The target is a pentapeptide repeat-containing protein from the green algal class Trebouxiophyceae, possibly a single domain of it. Its site is mostly loop and offers the binder, a nanobody, a mix of aromatic, charged and backbone groups. All structures and binding outcomes here come from computation, not measurement.

Target sequence: MDEHSSWPGAKASALALAAAAALTLSPLSAWAVSGGGGTGTGVPLAYSDQSGVNMAGKKLYKADLRGTNFANADLSGASLFGAFAKDASFKGAKLTNADLESVDFENADLSDAVLEGAQVTNAQFRGSVNIKGSDWTDVTLRKDIQKKLCSIADGTNPTTGVDTRESLFC

Starting nanobody: QVQLVESGGGLVQPGGSLRLSCVDSRSGIDYYAPNWYRQAPGKERELVAALVEGEPPGYADSVKGRFTISRDNAKNTVYLQMRDLKPEDTAVYYCNLLEKSTRRFTPWGQGTQVTVSS

Folding the sequences together gives this model.
């Protein structure tokens, strides 16, 4: 219930994110996110191919997911709170009930993703974000974000059959 | 159309060494993030080594200090040098590359089998 309150693998290091002095920690910040994982997950996920993987319920707090390929991955119920997902692909991914609060989705590909019930408070949808065919059922959106997403919404979700514009109340 | 070709696998005793190669037959392709993955029977594919341009190499905790990723741009080849091999390293090894020009990952190849047993 409190996954929103913490970043499990790099919480202490991430607190320095707001400080300019974090430049001396650049090599650590890029790769340290996965270093606390222990068994099987020591390598950062940025710019890796994670297509089709099952990460349901996984805790990816403040993870470095830049350019990561999550196409068709199962991220249902996962927490990506505060993750850096610039240029990442979630094409066709299952994000049902995922915690996406404060995620940076700049230029992300969310086409055909199922976001039913996801939490997107303070998520960033800047740049050339693609939401064609995505399903936003039961997602609460700030009015300005809803208007932006409606301006680019198109298509029907191939998994749920839901129209993207309808799911956004456009 | 063109798959990456992984090679260099084989049967080796514990403590042994192998060097895997990943060759792209397309001349002049410039890679941003050549990566090595492995998949043991009944398990999901896992990332074991990453070489992101401009960043130091990254390794899974289970292989740090034993595996080294490198590249030879003249040969369009990415290597995984494996030392001190253990039975738990037994898997099919795959390379997958993020191309600069397309910003797309390459299709998965056939992989190369590494078997570590006495």
């Amino acid at each position: 219930m409190d996954e929103h309150s913490s970043w499990p693998g790099a919480k202490a290091s991430a607190l320095a994110l707001a400080a300019a002095a974090a430049l001396t920690l650049s090599p650590l910040s890029a790769w340290a996110v996965s270093g606390g994982g222990g068994t099987g997950t020591g390598v950062p996920l940025a710019y890796s191919d994670q297509s089709g993987v099952n990460m349901a319920g996984k805790k990816l707090y403040k993870a470095d997911l830049r350019g990561t390929n999550f196409a068709n991955a199962d991220l249902s119920g996962a927490s990506l709170f505060g993750a850096f997902a610039k240029d990442a692909s979630f094409k066709g991914a299952k994000l049902t009930n995922a915690d996406l609060e404060s995620v940076d989705f700049e230029n992300a590909d969310l086409s055909d993703a199922v976001l039913e019930g996801a939490q997107v408070t303070n998520a960033q949808f800047r740049g050339s974000v693609n939401i064609k065919g995505s399903d936003w059922t039961d997602v609460t959106l700030r009015k300005d974000i809803q208007k932006k997403l409606c301006s680019i919404a198109d298509g029907t979700n191939p998994t749920t059959g839901v129209d993207t514009r309808e799911s956004l109340f456009c | 159309q063109v798959q990456l070709v992984e090679s260099g696998g084989g049967l080796v005793q514990p403590g042994g060494s192998l060097r895997l190669s990943c060759v792209d037959s397309r001349s002049g392709i410039d890679y941003y993030a050549p990566n090595w993955y492995r998949q043991a029977p009944g398990k999901e594919r896992e990332l074991v080594a990453a070489l992101v341009e401009g960043e130091p190499p990254g390794y899974a905790d289970s292989v740090k200090g034993r595996f080294t990723i490198s590249r030879d741009n003249a040969k369009n080849t990415v290597y995984l040098q494996m030392r001190d091999l253990k039975p738990e390293d037994t898997a099919v090894y795959y390379c997958n590359l993020l191309e600069k020009s397309t910003r797309r990952f390459t299709p998965w190849g056939q992989g190369t089998q590494v078997t570590v047993s006495s």

Residues are numbered sequentially along each chain, without an antibody numbering scheme. The starting nanobody gathers around the target's Tyr47, Ser48 and Asp49, using both its framework and its three variable loops, CDR1 to CDR3. Each design makes replacements in the baseline, the best binder so far.

The first design combines Val52Ile and Pro56Tyr in CDR2 with Asn96Asp and Phe105Leu in CDR3. Val52 rests on target Tyr47, Pro56 has no lasting contact, Asn96 meets target Asp49, and Phe105 covers target Tyr47, Ser48, Asp49 and Asn69. These replacements in the binder are predicted to weaken binding. No reliable pose emerges. Asp96 may repel the target's Asp49, and leucine may cover less surface than the ring, but the effects cannot be separated.

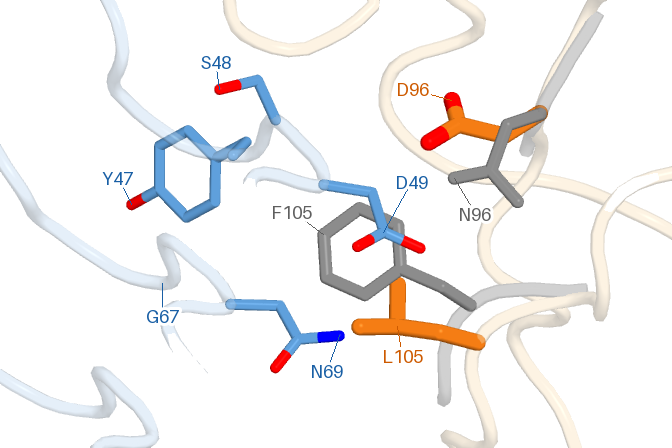
Phe105Leu and Asn96Asp near target Tyr47, Ser48, Asp49 and Asn69, with old side chains gray, new ones orange and target residues blue. These views use one predicted model apiece and draw its polar contacts as dashes; the text goes by what most predictions agree on, which may be fewer bonds.

The next design makes Glu55Tyr and Tyr59Phe in CDR2. Glu55 forms a salt bridge with target Arg66, while Tyr59 grazes target Gly42 and Val43. The pair weakens predicted binding, and the binder cannot be placed with confidence. Losing the charge that pairs with arginine is a plausible cause, though the missing hydroxyl at 59 could contribute.

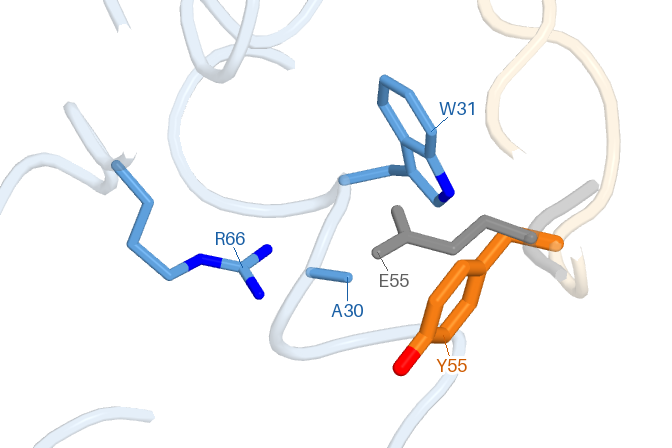
Glu55Tyr with target Ala30, Trp31 and Arg66.

Tyr32Asp in CDR1 is then paired with Ala50Ser in CDR2. Tyr32 lies against target Tyr47, and Ala50 brushes target Val43. In their presence, modelled binding appears diminished, with no dependable pose. Both put more polar groups beside hydrophobic surface, which may be costly to bury.

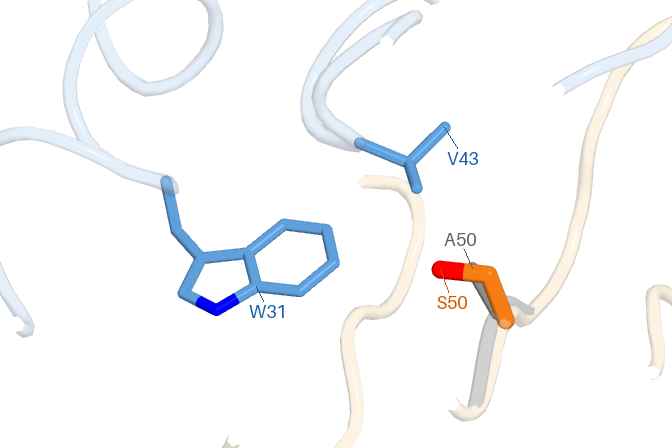
Ala50Ser with target Trp31 and Val43.

Another design joins Tyr32Leu to Val52Ile, Pro56Ser and Gly58Ser. Tyr32 and Val52 both touch target Tyr47, Pro56 has no regular partner, and Gly58 just reaches target Val43. With these replacements, predicted binding is improved, and all four enter the baseline. In a shifted pose, Leu32 keeps the Tyr47 contact, Ile52 spans target Ala46 and Tyr47, and Ser58 meets target Pro44, while Ser56 stays free. Slightly larger side chains at 52 and 58 may fit the target loop more closely, although the credit belongs to the set.

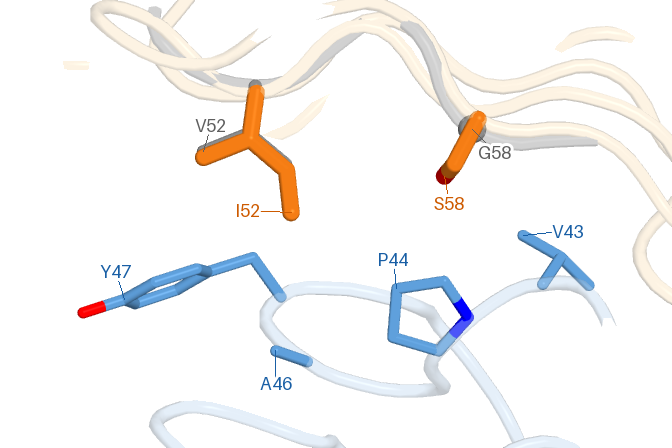
Val52Ile and Gly58Ser beside target Val43, Pro44, Ala46 and Tyr47.

From this baseline come Leu32Tyr, Tyr59Asn, Asn96Ser and Thr106Ile. Leu32 contacts target Tyr47, Tyr59 makes a backbone-to-backbone hydrogen bond with target Val43, Asn96 skims target Asp49, and Thr106 has no steady partner. These changes to the binder greatly weaken computed binding and leave its position uncertain. The contacts offer little explanation, since the starting design accommodates Tyr32 and asparagine retains the backbone groups at 59.

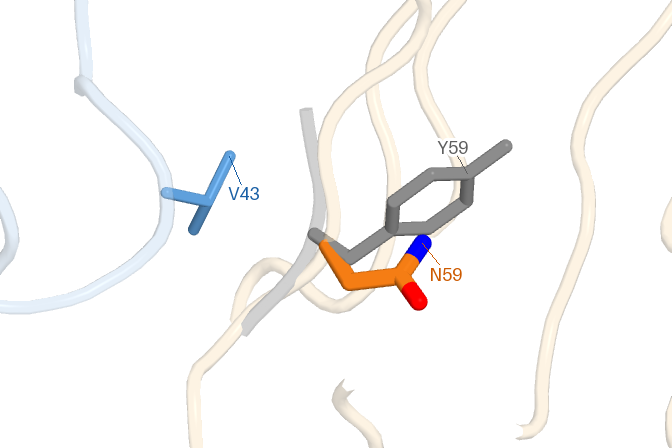
Tyr59Asn next to target Val43.

The following design makes Ile52Val, at the contact with target Ala46 and Tyr47, and Phe105Leu, over target Tyr47 to Asp49 and Asn69. Together they are predicted to weaken binding sharply, and no convincing complex forms. Both shrink hydrophobic side chains around Tyr47. Because the starting design finds a pose with Val52, suspicion falls more on the loss of Phe105.

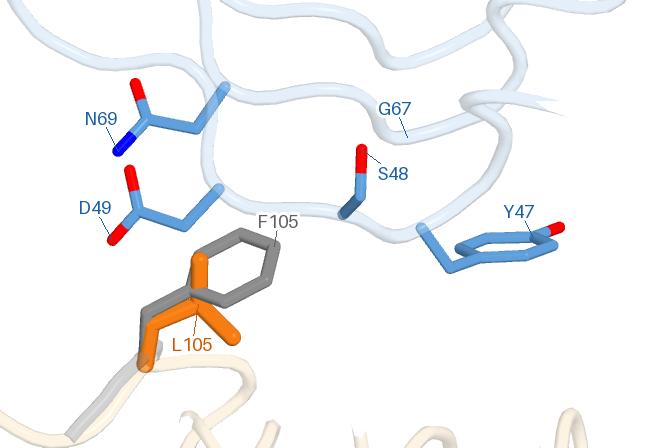
Phe105Leu facing target Tyr47, Ser48, Asp49 and Asn69.

Ser101Glu and Arg104Lys alter CDR3 residues that have no consistent contact with the target. In their presence, predicted binding appears essentially unaffected, and the baseline is kept. The pose moves, but neither new side chain finds a partner, which probably explains why the added negative charge matters little.

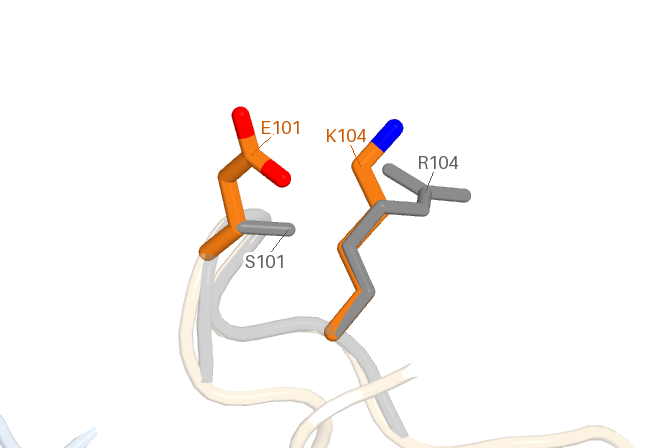
Arg104Lys and Ser101Glu, with no target residue close enough to draw.

Next come Asn35Pro in CDR1 and Asn96Leu, Leu98Thr and Phe105Arg in CDR3. Asn35 hydrogen-bonds to the backbone of target Tyr47, Leu98 leans on that same residue, Asn96 lightly touches target Asp49, and Phe105 contacts both. If these were made, binding would be expected to be severely compromised. The model settles on no pose. Proline cannot donate the hydrogen bond, and threonine and arginine replace hydrophobic surface, so the hold on Tyr47 probably suffers from several sides.

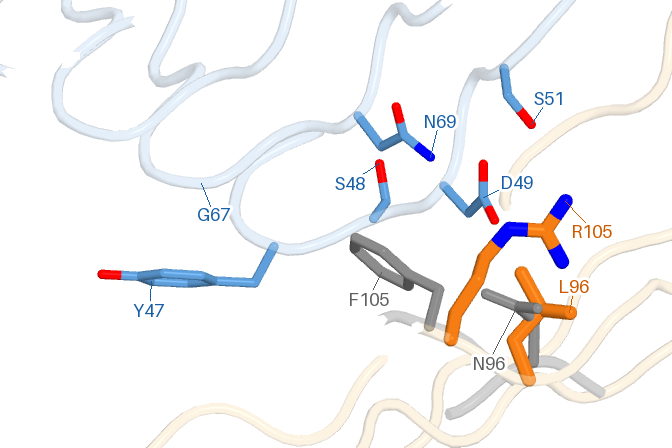
Phe105Arg and Asn96Leu near target Tyr47, Ser48, Asp49 and Asn69.

Ser58Trp and Tyr59Leu change neighbors in CDR2, where Ser58 sits against target Pro44 and the Tyr59 backbone bonds to target Val43. These replacements in the binder strongly weaken predicted binding, leaving no trustworthy pose. Tryptophan may be too bulky where the two backbones approach, though Leu59 may share the blame.

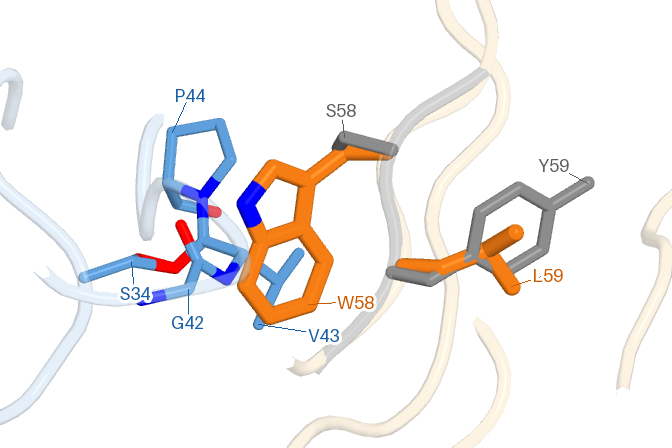
Ser58Trp and Tyr59Leu beside target Gly42, Val43 and Pro44.

A further design combines Ala50Phe, Arg103Ser, Phe105Leu and Thr106Ala. Ala50 grazes target Val43, and Arg103 grazes target Tyr47 and Asp87. Phe105 covers the patch from target Tyr47 to Asp49 and Asn69, while Thr106 is unengaged. The combination greatly weakens modelled binding, and the pose is unresolved. Leucine at 105 again accompanies a loss, but crowding at 50 or removal of the charge near Asp87 could also matter.

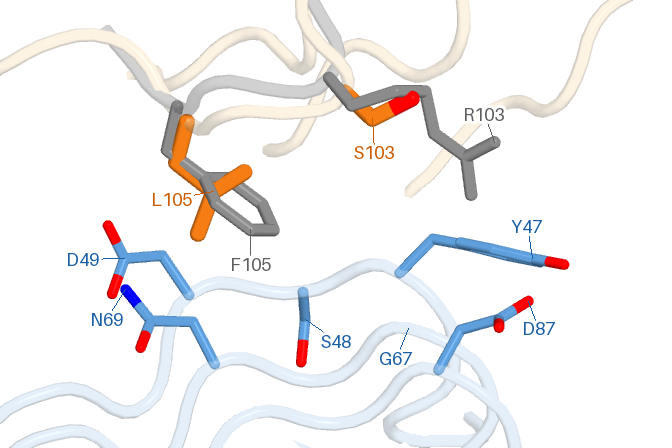
Phe105Leu and Arg103Ser with target Tyr47, Asp49, Asn69 and Asp87.

Leu32Gly and Ser58Tyr act on the contacts with target Tyr47 and Pro44, respectively. In their presence, computed binding appears much diminished, and no clear placement is found. Glycine leaves no side chain to meet Tyr47, and tyrosine, like tryptophan before it, may overfill position 58.

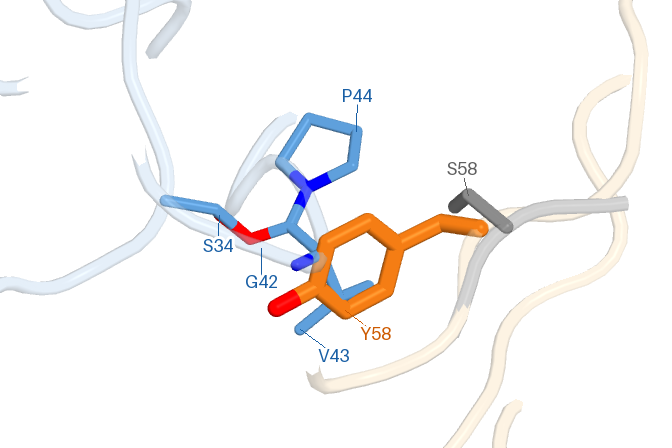
Ser58Tyr near target Gly42, Val43 and Pro44.

The next design carries Leu32Gln, Ala33Tyr, Ala50Asp and Arg103His. Leu32 rests on target Tyr47, which Ala33 and Arg103 only brush. Arg103 also just reaches target Asp87, and Ala50 target Val43. With these in place, predicted binding would be badly compromised, with no reliable pose. Polar groups at 32 and 50 again seem ill suited to their hydrophobic neighbors, and a ring at 33 may add crowding.

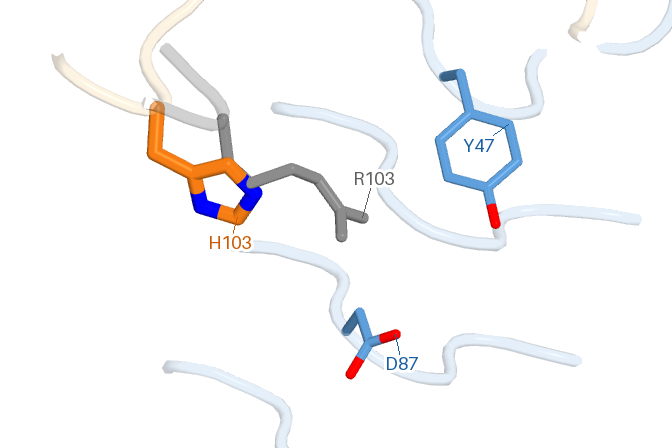
Arg103His with target Tyr47 and Asp87.

Pro34Met in CDR1 is then combined with Ser101Glu in CDR3. Neither original residue keeps a contact with the target. These replacements in the binder greatly strengthen predicted binding, and both join the baseline. The new side chains make no steady target contact either, but the pose shifts. Framework Gln39 now lies against target Trp7 and hydrogen-bonds to it, and framework Arg45 forms a salt bridge with target Asp49.

The effect is probably indirect. Position 34 usually points into a nanobody's core, where methionine is common, and removing proline restores a backbone NH next to Asn35. Ser101Glu makes little difference when paired with Arg104Lys, which points toward Pro34Met, but neither is tested alone.

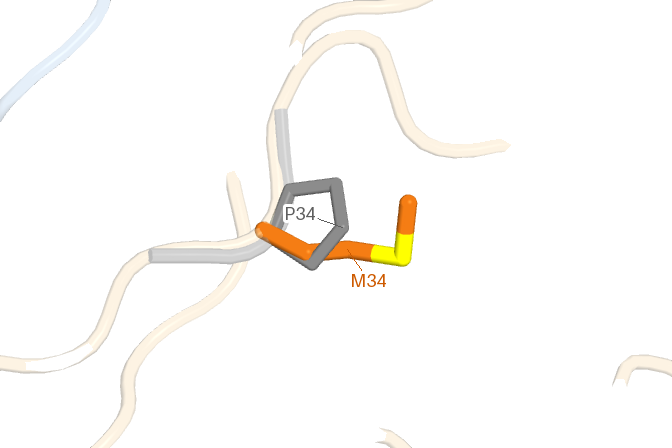
Pro34Met, with no target residue near enough to be shown.

On this baseline, Ile52Gln changes the contact with target Ala46 and Tyr47, and Phe105Ala the contact with target Tyr47 to Asp49 and Asn69. The pair is predicted to weaken binding greatly, and the complex loses its defined pose. One replacement adds polarity and the other removes a ring, so both probably erode the hydrophobic enclosure of Tyr47.

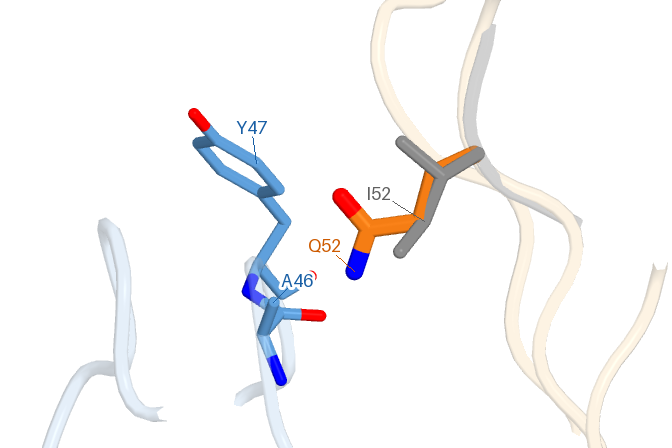
Ile52Gln beside target Ala46 and Tyr47.

Ala33Val and Phe105Tyr each enlarge a side chain a little. Ala33 lightly touches target Tyr47, and Phe105 holds its usual patch around target Tyr47 to Asp49. In their presence, modelled binding appears much diminished, again without a credible pose. There may be no room for the hydroxyl at 105 or the branch at 33, and this design cannot tell which.

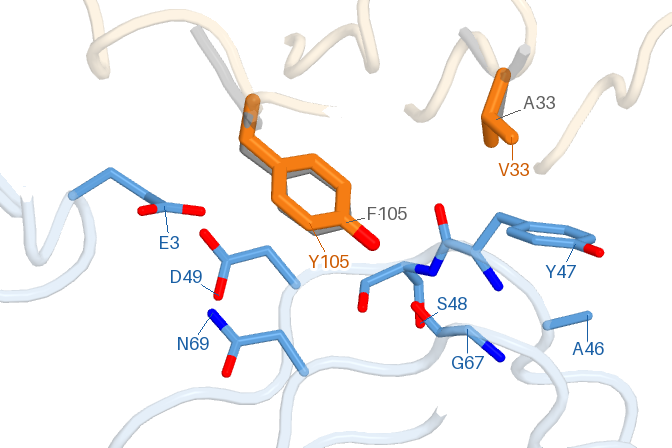
Phe105Tyr and Ala33Val near target Ala46, Tyr47, Ser48, Asp49 and Asn69.

The best design overall therefore carries Tyr32Leu, Pro34Met, Val52Ile, Pro56Ser, Gly58Ser and Ser101Glu. Its predicted binding is far better than that of the start, although confidence in the interface is only moderate.

Final nanobody: QVQLVESGGGLVQPGGSLRLSCVDSRSGIDYLAMNWYRQAPGKERELVAALIEGESPSYADSVKGRFTISRDNAKNTVYLQMRDLKPEDTAVYYCNLLEKETRRFTPWGQGTQVTVSS

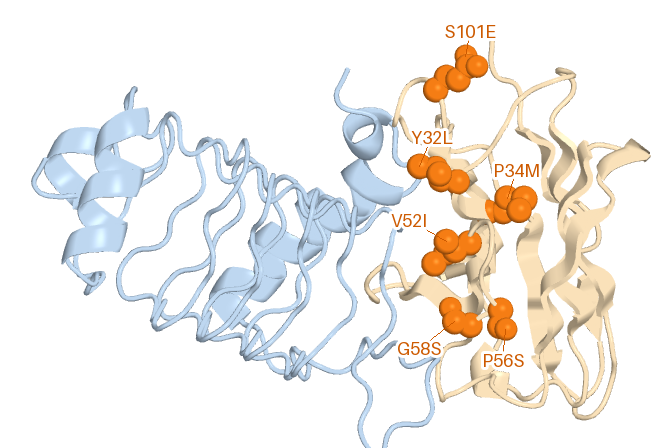
The whole final complex, with the target pale blue, the binder pale orange and side chains that differ from the start as orange spheres.

For this target, the predictions favor a close hydrophobic fit around its Tyr47, supplied by the binder's Ile52, Leu98 and Phe105, with Asn35 hydrogen-bonding to the target backbone. The framework carries much of the rest. Its Tyr37 and Arg45 provide hydrogen bonds and a positive charge for target Asp49, while Gln39, the rings of Tyr94 and Trp108, and Arg45 surround target Trp7. At the edges, acidic Glu55 pairs with target Arg66, Glu44 bonds to the backbone of target Asn54, and small Ser58 fits against target Pro44. Methionine at 34 appears to help without touching the target.

The predictions argue against large rings at 58, polar residues at 32, 50 or 52, enlarging Ala33, and removing the charge at 55. Every design that replaces Phe105 fares worse, even with tyrosine. Since replacements always come in groups, these preferences are inferences, and the best supported is to keep the phenylalanine and the snug fit around the target's Tyr47.